Swaps in a minibinder against a Mucilaginibacter glyoxalase-family enzyme

The target is a catechol 2,3-dioxygenase-like lactoylglutathione lyase family enzyme from Mucilaginibacter.

Target sequence: MIKLSKIIFINAILLSFYYNASAQTNDLGLKVHHMTLSVKNIDTMVYWYTHVLDLKLVSRSGSGDFNAARIDLGGFYIDMIQVKGSKRQPSQDLSEDDHMLAQGWRHLVFNIDDVYKTYTLLKARGVTFPQVIDEKNKATINGIFFKDPEGNVLEIRHILQ

Starting binder: EEEIPISEADDGRALVANKDGKQYLFHIDKDGKAYVLDPKEKKFKRVKDPKAREALDEVLEKQ

Backbone model:
Amino acid sequence: MIKLSKIIFINAILLSFYYNASAQTNDLGLKVHHMTLSVKNIDTMVYWYTHVLDLKLVSRSGSGDFNAARIDLGGFYIDMIQVKGSKRQPSQDLSEDDHMLAQGWRHLVFNIDDVYKTYTLLKARGVTFPQVIDEKNKATINGIFFKDPEGNVLEIRHILQ
Amino acid sequence: EEEIPISEADDGRALVANKDGKQYLFHIDKDGKAYVLDPKEKKFKRVKDPKAREALDEVLEKQ
């Protein structure tokens, strides 16, 4: 009799902790959906993201002075917008090592399981990196920067939970 | 065959090279034919320029 009531009490405590954790999420209901990237050449950028990075094109629209594309990054999107008269920013010419010296949004991170494996595949596709990962150093490198065709900095990183 | 629209360059391999301050984007079709992107004309064109060929060969050798 008393032993059964202790089991019920322990289960109620565990459910309370679970409910409390869920109740403390995001009171404003904010959820990320996409980031907009202004591009000089949307055809080049879409092709590179879809064929070099193996990402999915969701939609393409526009003509003439305004063109748009949406790329799926795994439940988060990047919207590429080509607008006539847009200007390259000086920060697009900074090296990967220096890119954070320019204030503002800096890089997008792809969370991946194996940095060395993904690095090797991208390198085989001709992507250049600011450093070399090899068998000797791979255990100490959990992320690496690179650039898209227009000089925006991207990162592949293994993020532990 | 000498040129294909970007929208038709889906089956095959995409490769990128940077050589002498110039960026190249290649499409290799399933028959092994190599094309390079011309972003102004919005087409992939057969690789004929010697500098583009050299850039492609260097990427392929690093495989």

All structures and binding effects here come from computation, not from measurement.

Design 1. The swaps are V16→F and L37→Q. Binder V16 makes a backbone-to-backbone hydrogen bond with target R125 and rests against G126 and V127, while binder L37 contacts target T44. Set against the parent sequence, the variant is predicted to be a much weaker binder, and no reliable complex emerges. The ring may crowd the backbone pairing, or glutamine may be a poor substitute for a hydrophobic contact.

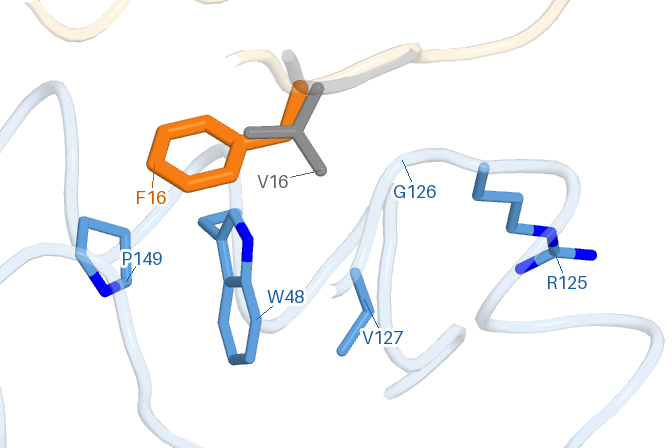
V16→F beside target R125, G126 and V127, with the old side chain gray, the new one orange and target residues blue. In every panel, a dashed line is a polar contact in that particular model; the text goes by what most predictions agree on, which may be fewer bonds.

Design 2. This combines A14→F, V16→I and K42→N. A14 lies against target H51, V16 pairs with R125, and K42 forms a salt bridge with D43. Once these swaps are made, the predicted interaction is badly undermined, leaving no dependable binding mode. Extra bulk on the first strand and the lost charge pair are both plausible causes.

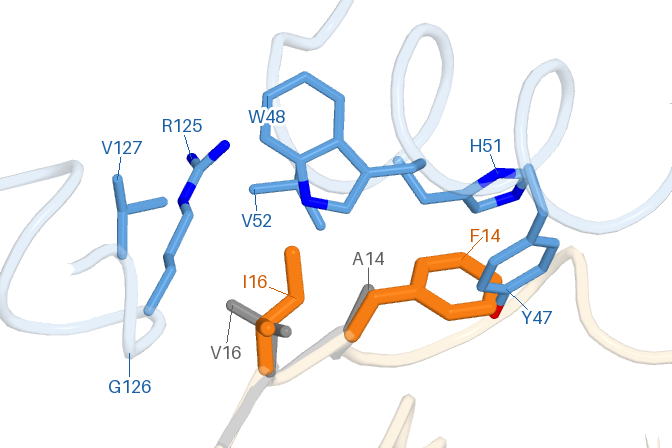
V16→I and A14→F overlaid on the parent's pose, near target Y47, H51 and R125.

Design 3. L25→E changes a second-strand leucine that sits against target Y47. Carrying it, the binder is probably far weaker than the parent sequence, and the model cannot place it with confidence. The likely reason is that a carboxylate is costly to bury against an aromatic surface. The starting sequence remains the parent.

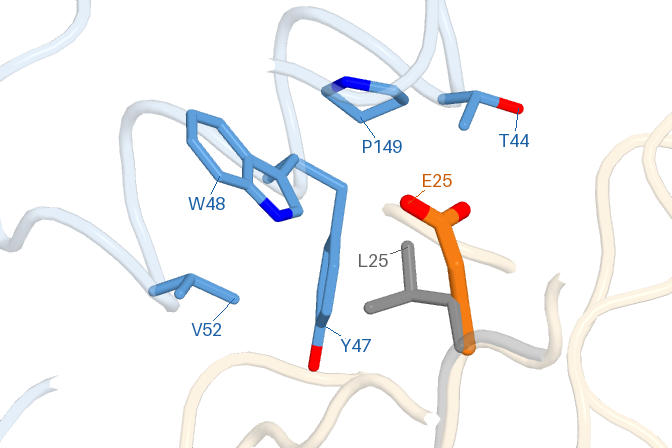
L25→E overlaid on the parent's pose, near target T44, Y47 and W48.

Design 4. H27→F replaces a second-strand histidine that hydrogen-bonds to target Y47. The computed consequence is stronger binding, and the swap is carried forward. F27 only grazes Y47, so the contacts don't explain the gain. Perhaps a nonpolar ring supports the binder's own packing in a way that outweighs the hydrogen bond.

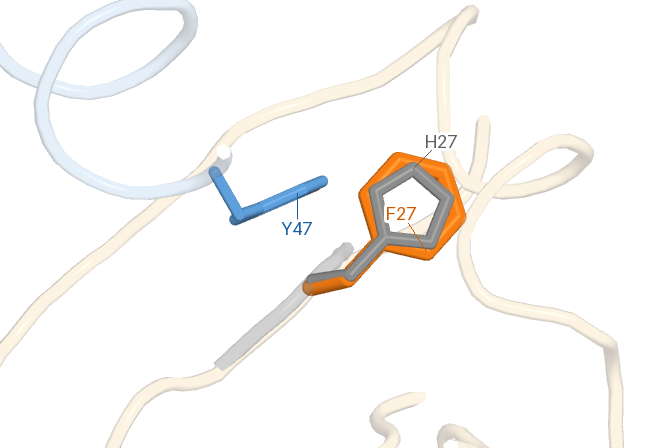
H27→F next to target Y47.

Design 5. Q23→A shortens a second-strand residue that, in the current parent, touches target P149 and hydrogen-bonds to its backbone. The predicted effect is strongly unfavorable for binding, with no trustworthy placement on the target. Glutamine's reach and polar tip probably help secure this edge of the site, and alanine offers neither.

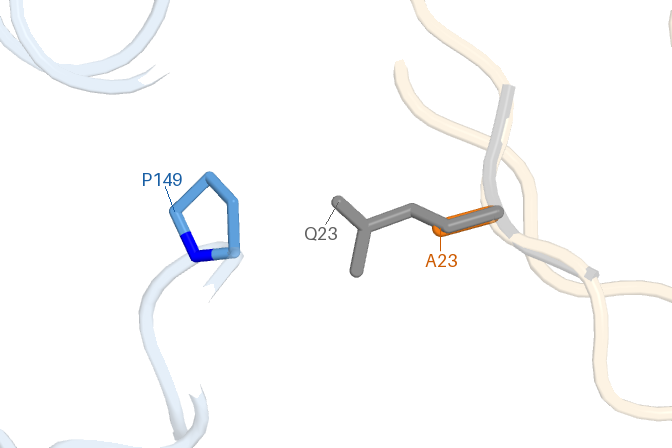
Q23→A overlaid on the parent's pose, beside target P149.

Design 6. The swaps are F44→M, D57→E and V59→L. Binder F44, on the fourth strand, contacts target Y47. In the binder's helix, D57 has no lasting target contact and V59 just brushes A124 and G126. Compared with the parent sequence, this variant is a stronger binder in the model, and all three swaps stay. M44 still meets Y47, E57 remains uninvolved, and L59 skims G126. L37 now reaches Y47, while K42 keeps its salt bridge but no longer nestles against D43. Flexible methionine may let the neighbors settle around Y47, though no swap can be credited individually.

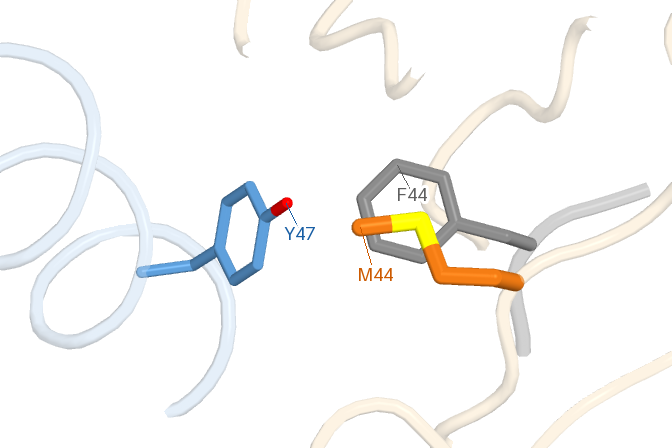
F44→M against target Y47.

Design 7. D10→Q and Q23→L go in together. D10, in a binder loop, hydrogen-bonds to target H51, and Q23 to the backbone of P149. With both made, the modelled interaction is severely undermined and the binder's position becomes uncertain. Leucine cannot make a side-chain hydrogen bond, which fits the Q23→A result, so the role of D10 stays open.

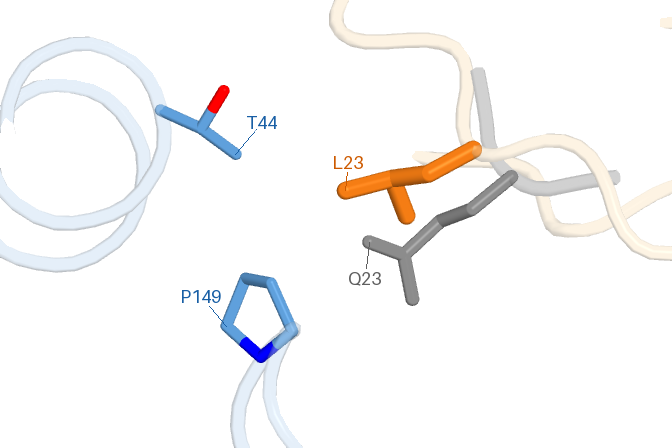
Q23→L near target T44 and P149.

Design 8. Here K42→S joins M44→F and R53→K. K42 pairs its charge with target D43, M44 touches Y47, and helix residue R53 makes no persistent target contact. Carrying these, the binder is probably about as strong as the parent sequence, which stays in place. S42 contacts and hydrogen-bonds to D43, F44 meets Y47, and K53 stays out of the interface. Binder P39 trades its packing against N41 for a backbone hydrogen bond, while L25 loses W48 and L37 loses Y47. The salt bridge looks replaceable, although gains and losses may be cancelling.

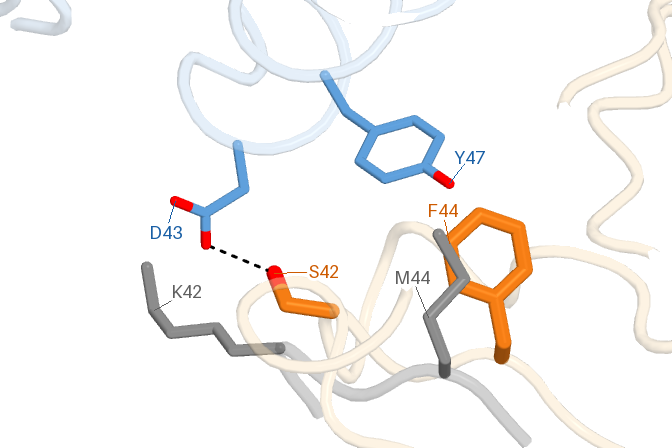
K42→S and M44→F beside target D43 and Y47.

Design 9. P39→E is paired with K42→S. Binder P39 sits in a loop against target N41, and K42 has its salt bridge to D43. The predicted consequence is strengthened binding, so this becomes the parent sequence. E39 keeps the N41 contact and adds a hydrogen bond to T44, S42 hydrogen-bonds to D43, and L37 lets go of T44. The new bond from glutamate is an appealing explanation, but neither swap is tested alone.

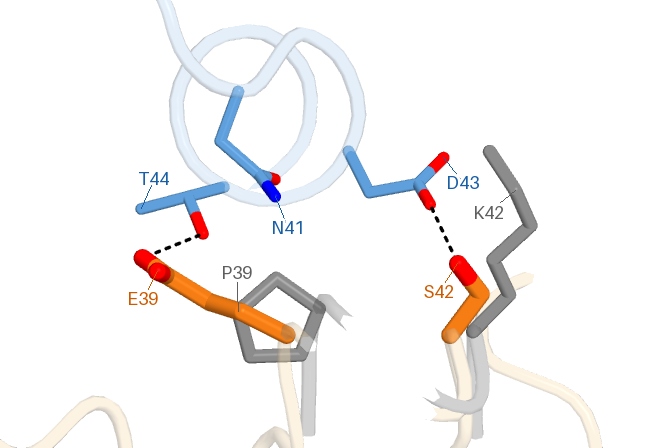
P39→E and K42→S with target N41, D43 and T44.

Design 10. L37→A and M44→L alter residues that both lean on target Y47. The computed effect on binding is very unfavorable, and no convincing complex forms. Alanine removes much of the hydrophobic cover, and branched leucine may fit less easily than methionine or phenylalanine. Either could be responsible.

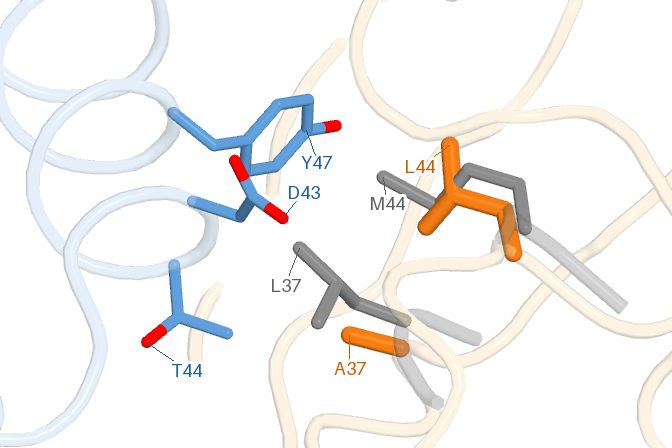
L37→A and M44→L near target D43, T44 and Y47.

Design 11. The swaps are L15→K and V16→Q, on the first strand. L15 lies along target R125, and V16 pairs with that residue's backbone while touching G126 and V127. Next to the parent sequence, the variant is expected to bind far more weakly, and its docking is unresolved. Both positions lose nonpolar side chains, which may loosen the strand pairing, and lysine also brings a like charge near the arginine.

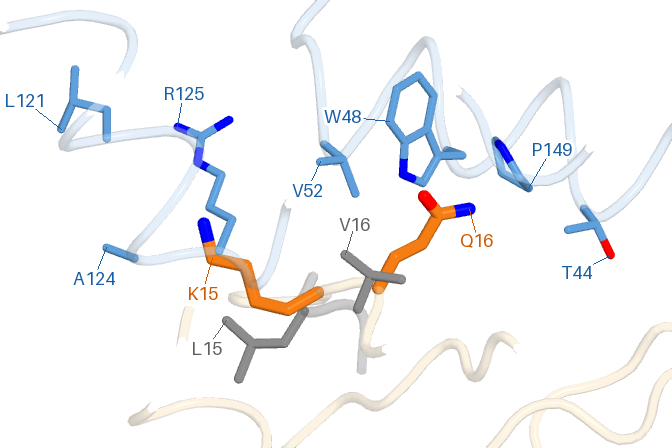
V16→Q and L15→K overlaid on the parent's pose, near target A124, R125 and P149.

Design 12. E39→R reverses the charge of the loop residue that touches target N41 and hydrogen-bonds to T44. Once it is made, the predicted interaction is greatly weakened. R39 makes the same contacts, so these don't account for the drop. Charge or the cost of ordering a longer side chain might.

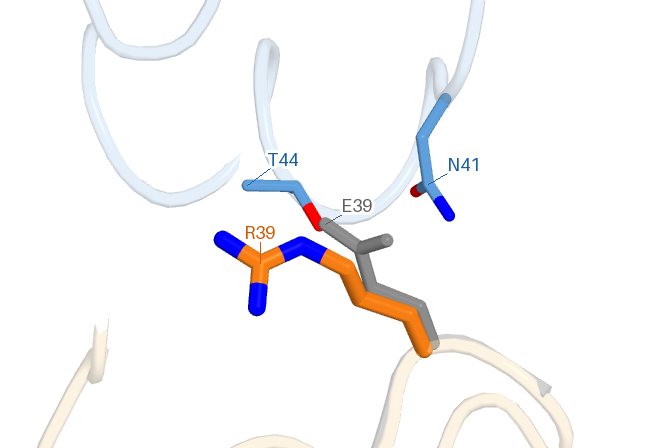
E39→R beside target N41 and T44.

Design 13. F27→M replaces the ring that only grazes target Y47. With methionine there, the binder is probably much weaker than the parent sequence. M27 is just as peripheral, but binder A14 and L37 both lose Y47, and L37 shifts to T44. This suggests that position 27 acts indirectly, by arranging its neighbors. Phenylalanine is both rigid and nonpolar, whereas methionine and histidine each offer only one of those traits.

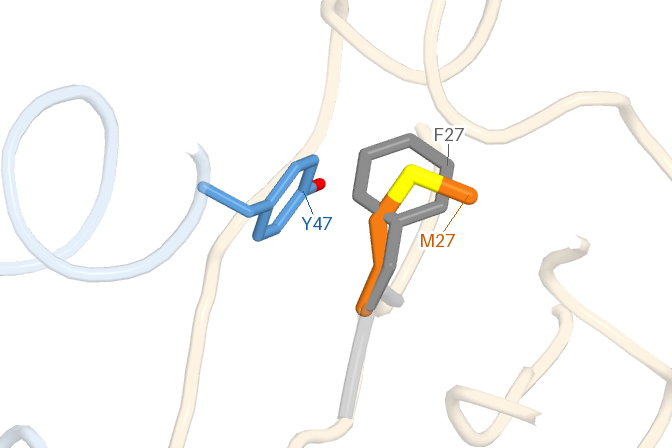
F27→M next to target Y47.

Design 14. This combines L15→E, Q23→L and L59→T. L15 contacts target R125, Q23 contacts P149, and L59 lightly touches G126. The modelled consequence is sharply weakened binding, without a credible bound arrangement. Glutamate could in principle pair with R125, but any benefit is invisible here. The swap also removes a hydrophobic contact and arrives with another loss of Q23, so the cause is ambiguous.

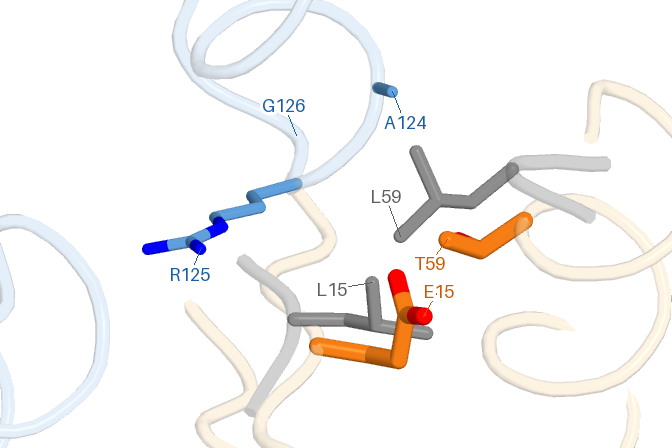
L15→E and L59→T near target A124, R125 and G126.

Design 15. L15→Q, on its own, changes the leucine lying along target R125. The predicted effect is heavily unfavorable for binding. Q15 still touches R125, but binder V16 loses its contact with V127. Leucine probably suits the hydrocarbon stretch of the arginine and steadies the strand. A need for a nonpolar side chain would also fit the lysine and glutamate variants.

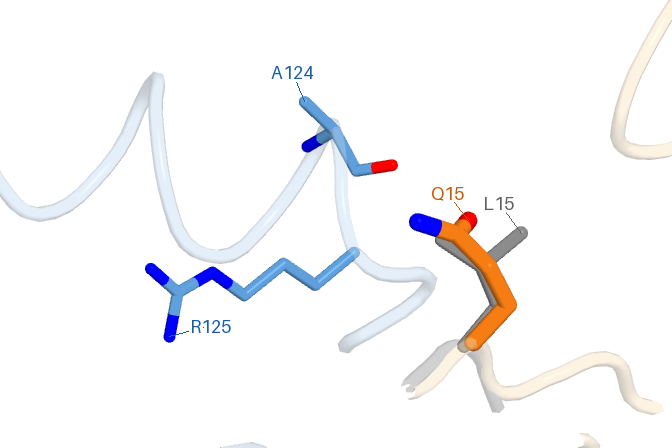
L15→Q beside target A124 and R125.

Design 16. The swaps are Q23→F, L37→Y and E39→H. Q23 meets target P149, L37 meets Y47, and E39 touches N41 and hydrogen-bonds to T44. Relative to the parent sequence, this variant is a far weaker binder by prediction, with no well-defined complex. The new rings may not fit spaces held by non-aromatic side chains, but their effects can't be separated.

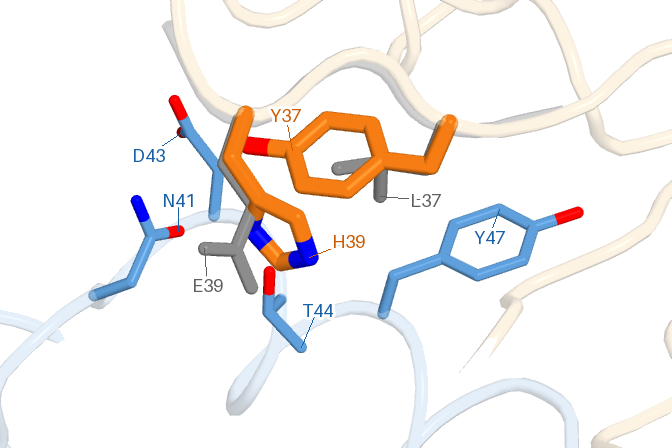
E39→H and L37→Y overlaid on the parent's pose, near target N41, D43, T44 and Y47.

The best overall is design 9, which carries H27→F, P39→E, K42→S, F44→M, D57→E and V59→L. It has a confidently modelled interface and is predicted to bind much better than the start.

Final binder: EEEIPISEADDGRALVANKDGKQYLFFIDKDGKAYVLDEKESKMKRVKDPKAREALEELLEKQ

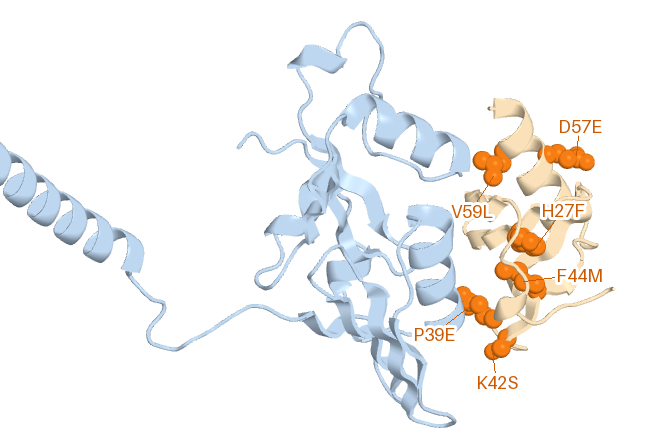
The final complex, with the target pale blue, the binder pale orange and the side chains that differ from the start as orange spheres.

So what does this target want? The predictions favor a mostly nonpolar cradle around target Y47, built from binder I6, A9, A14, L25, L37 and M44, with L25 also reaching T44 and W48. Phenylalanine is preferred at 27 despite little direct contact, and 44 appears to accept methionine or phenylalanine. At the target's R125–V127 stretch, they favor leucine at binder position 15 and a compact valine at 16 making the backbone pairing, although V16 is only ever changed alongside other residues.

Around that core, the predictions favor glutamine at 23 against target P149, glutamate at 39 for N41 and T44, and serine at 42 for D43, where a salt bridge seems optional. Hydrogen bonds from binder A9 to Y47, D10 to H51 and Q63 to A124 persist, but their individual value is untested.

The clearest things to avoid, each predicted to be costly alone, are glutamine at 15, alanine at 23, glutamate at 25, methionine at 27 and arginine at 39. Added bulk at 14 or 16 and replacements for L37 also look risky, though that evidence comes only from combined swaps.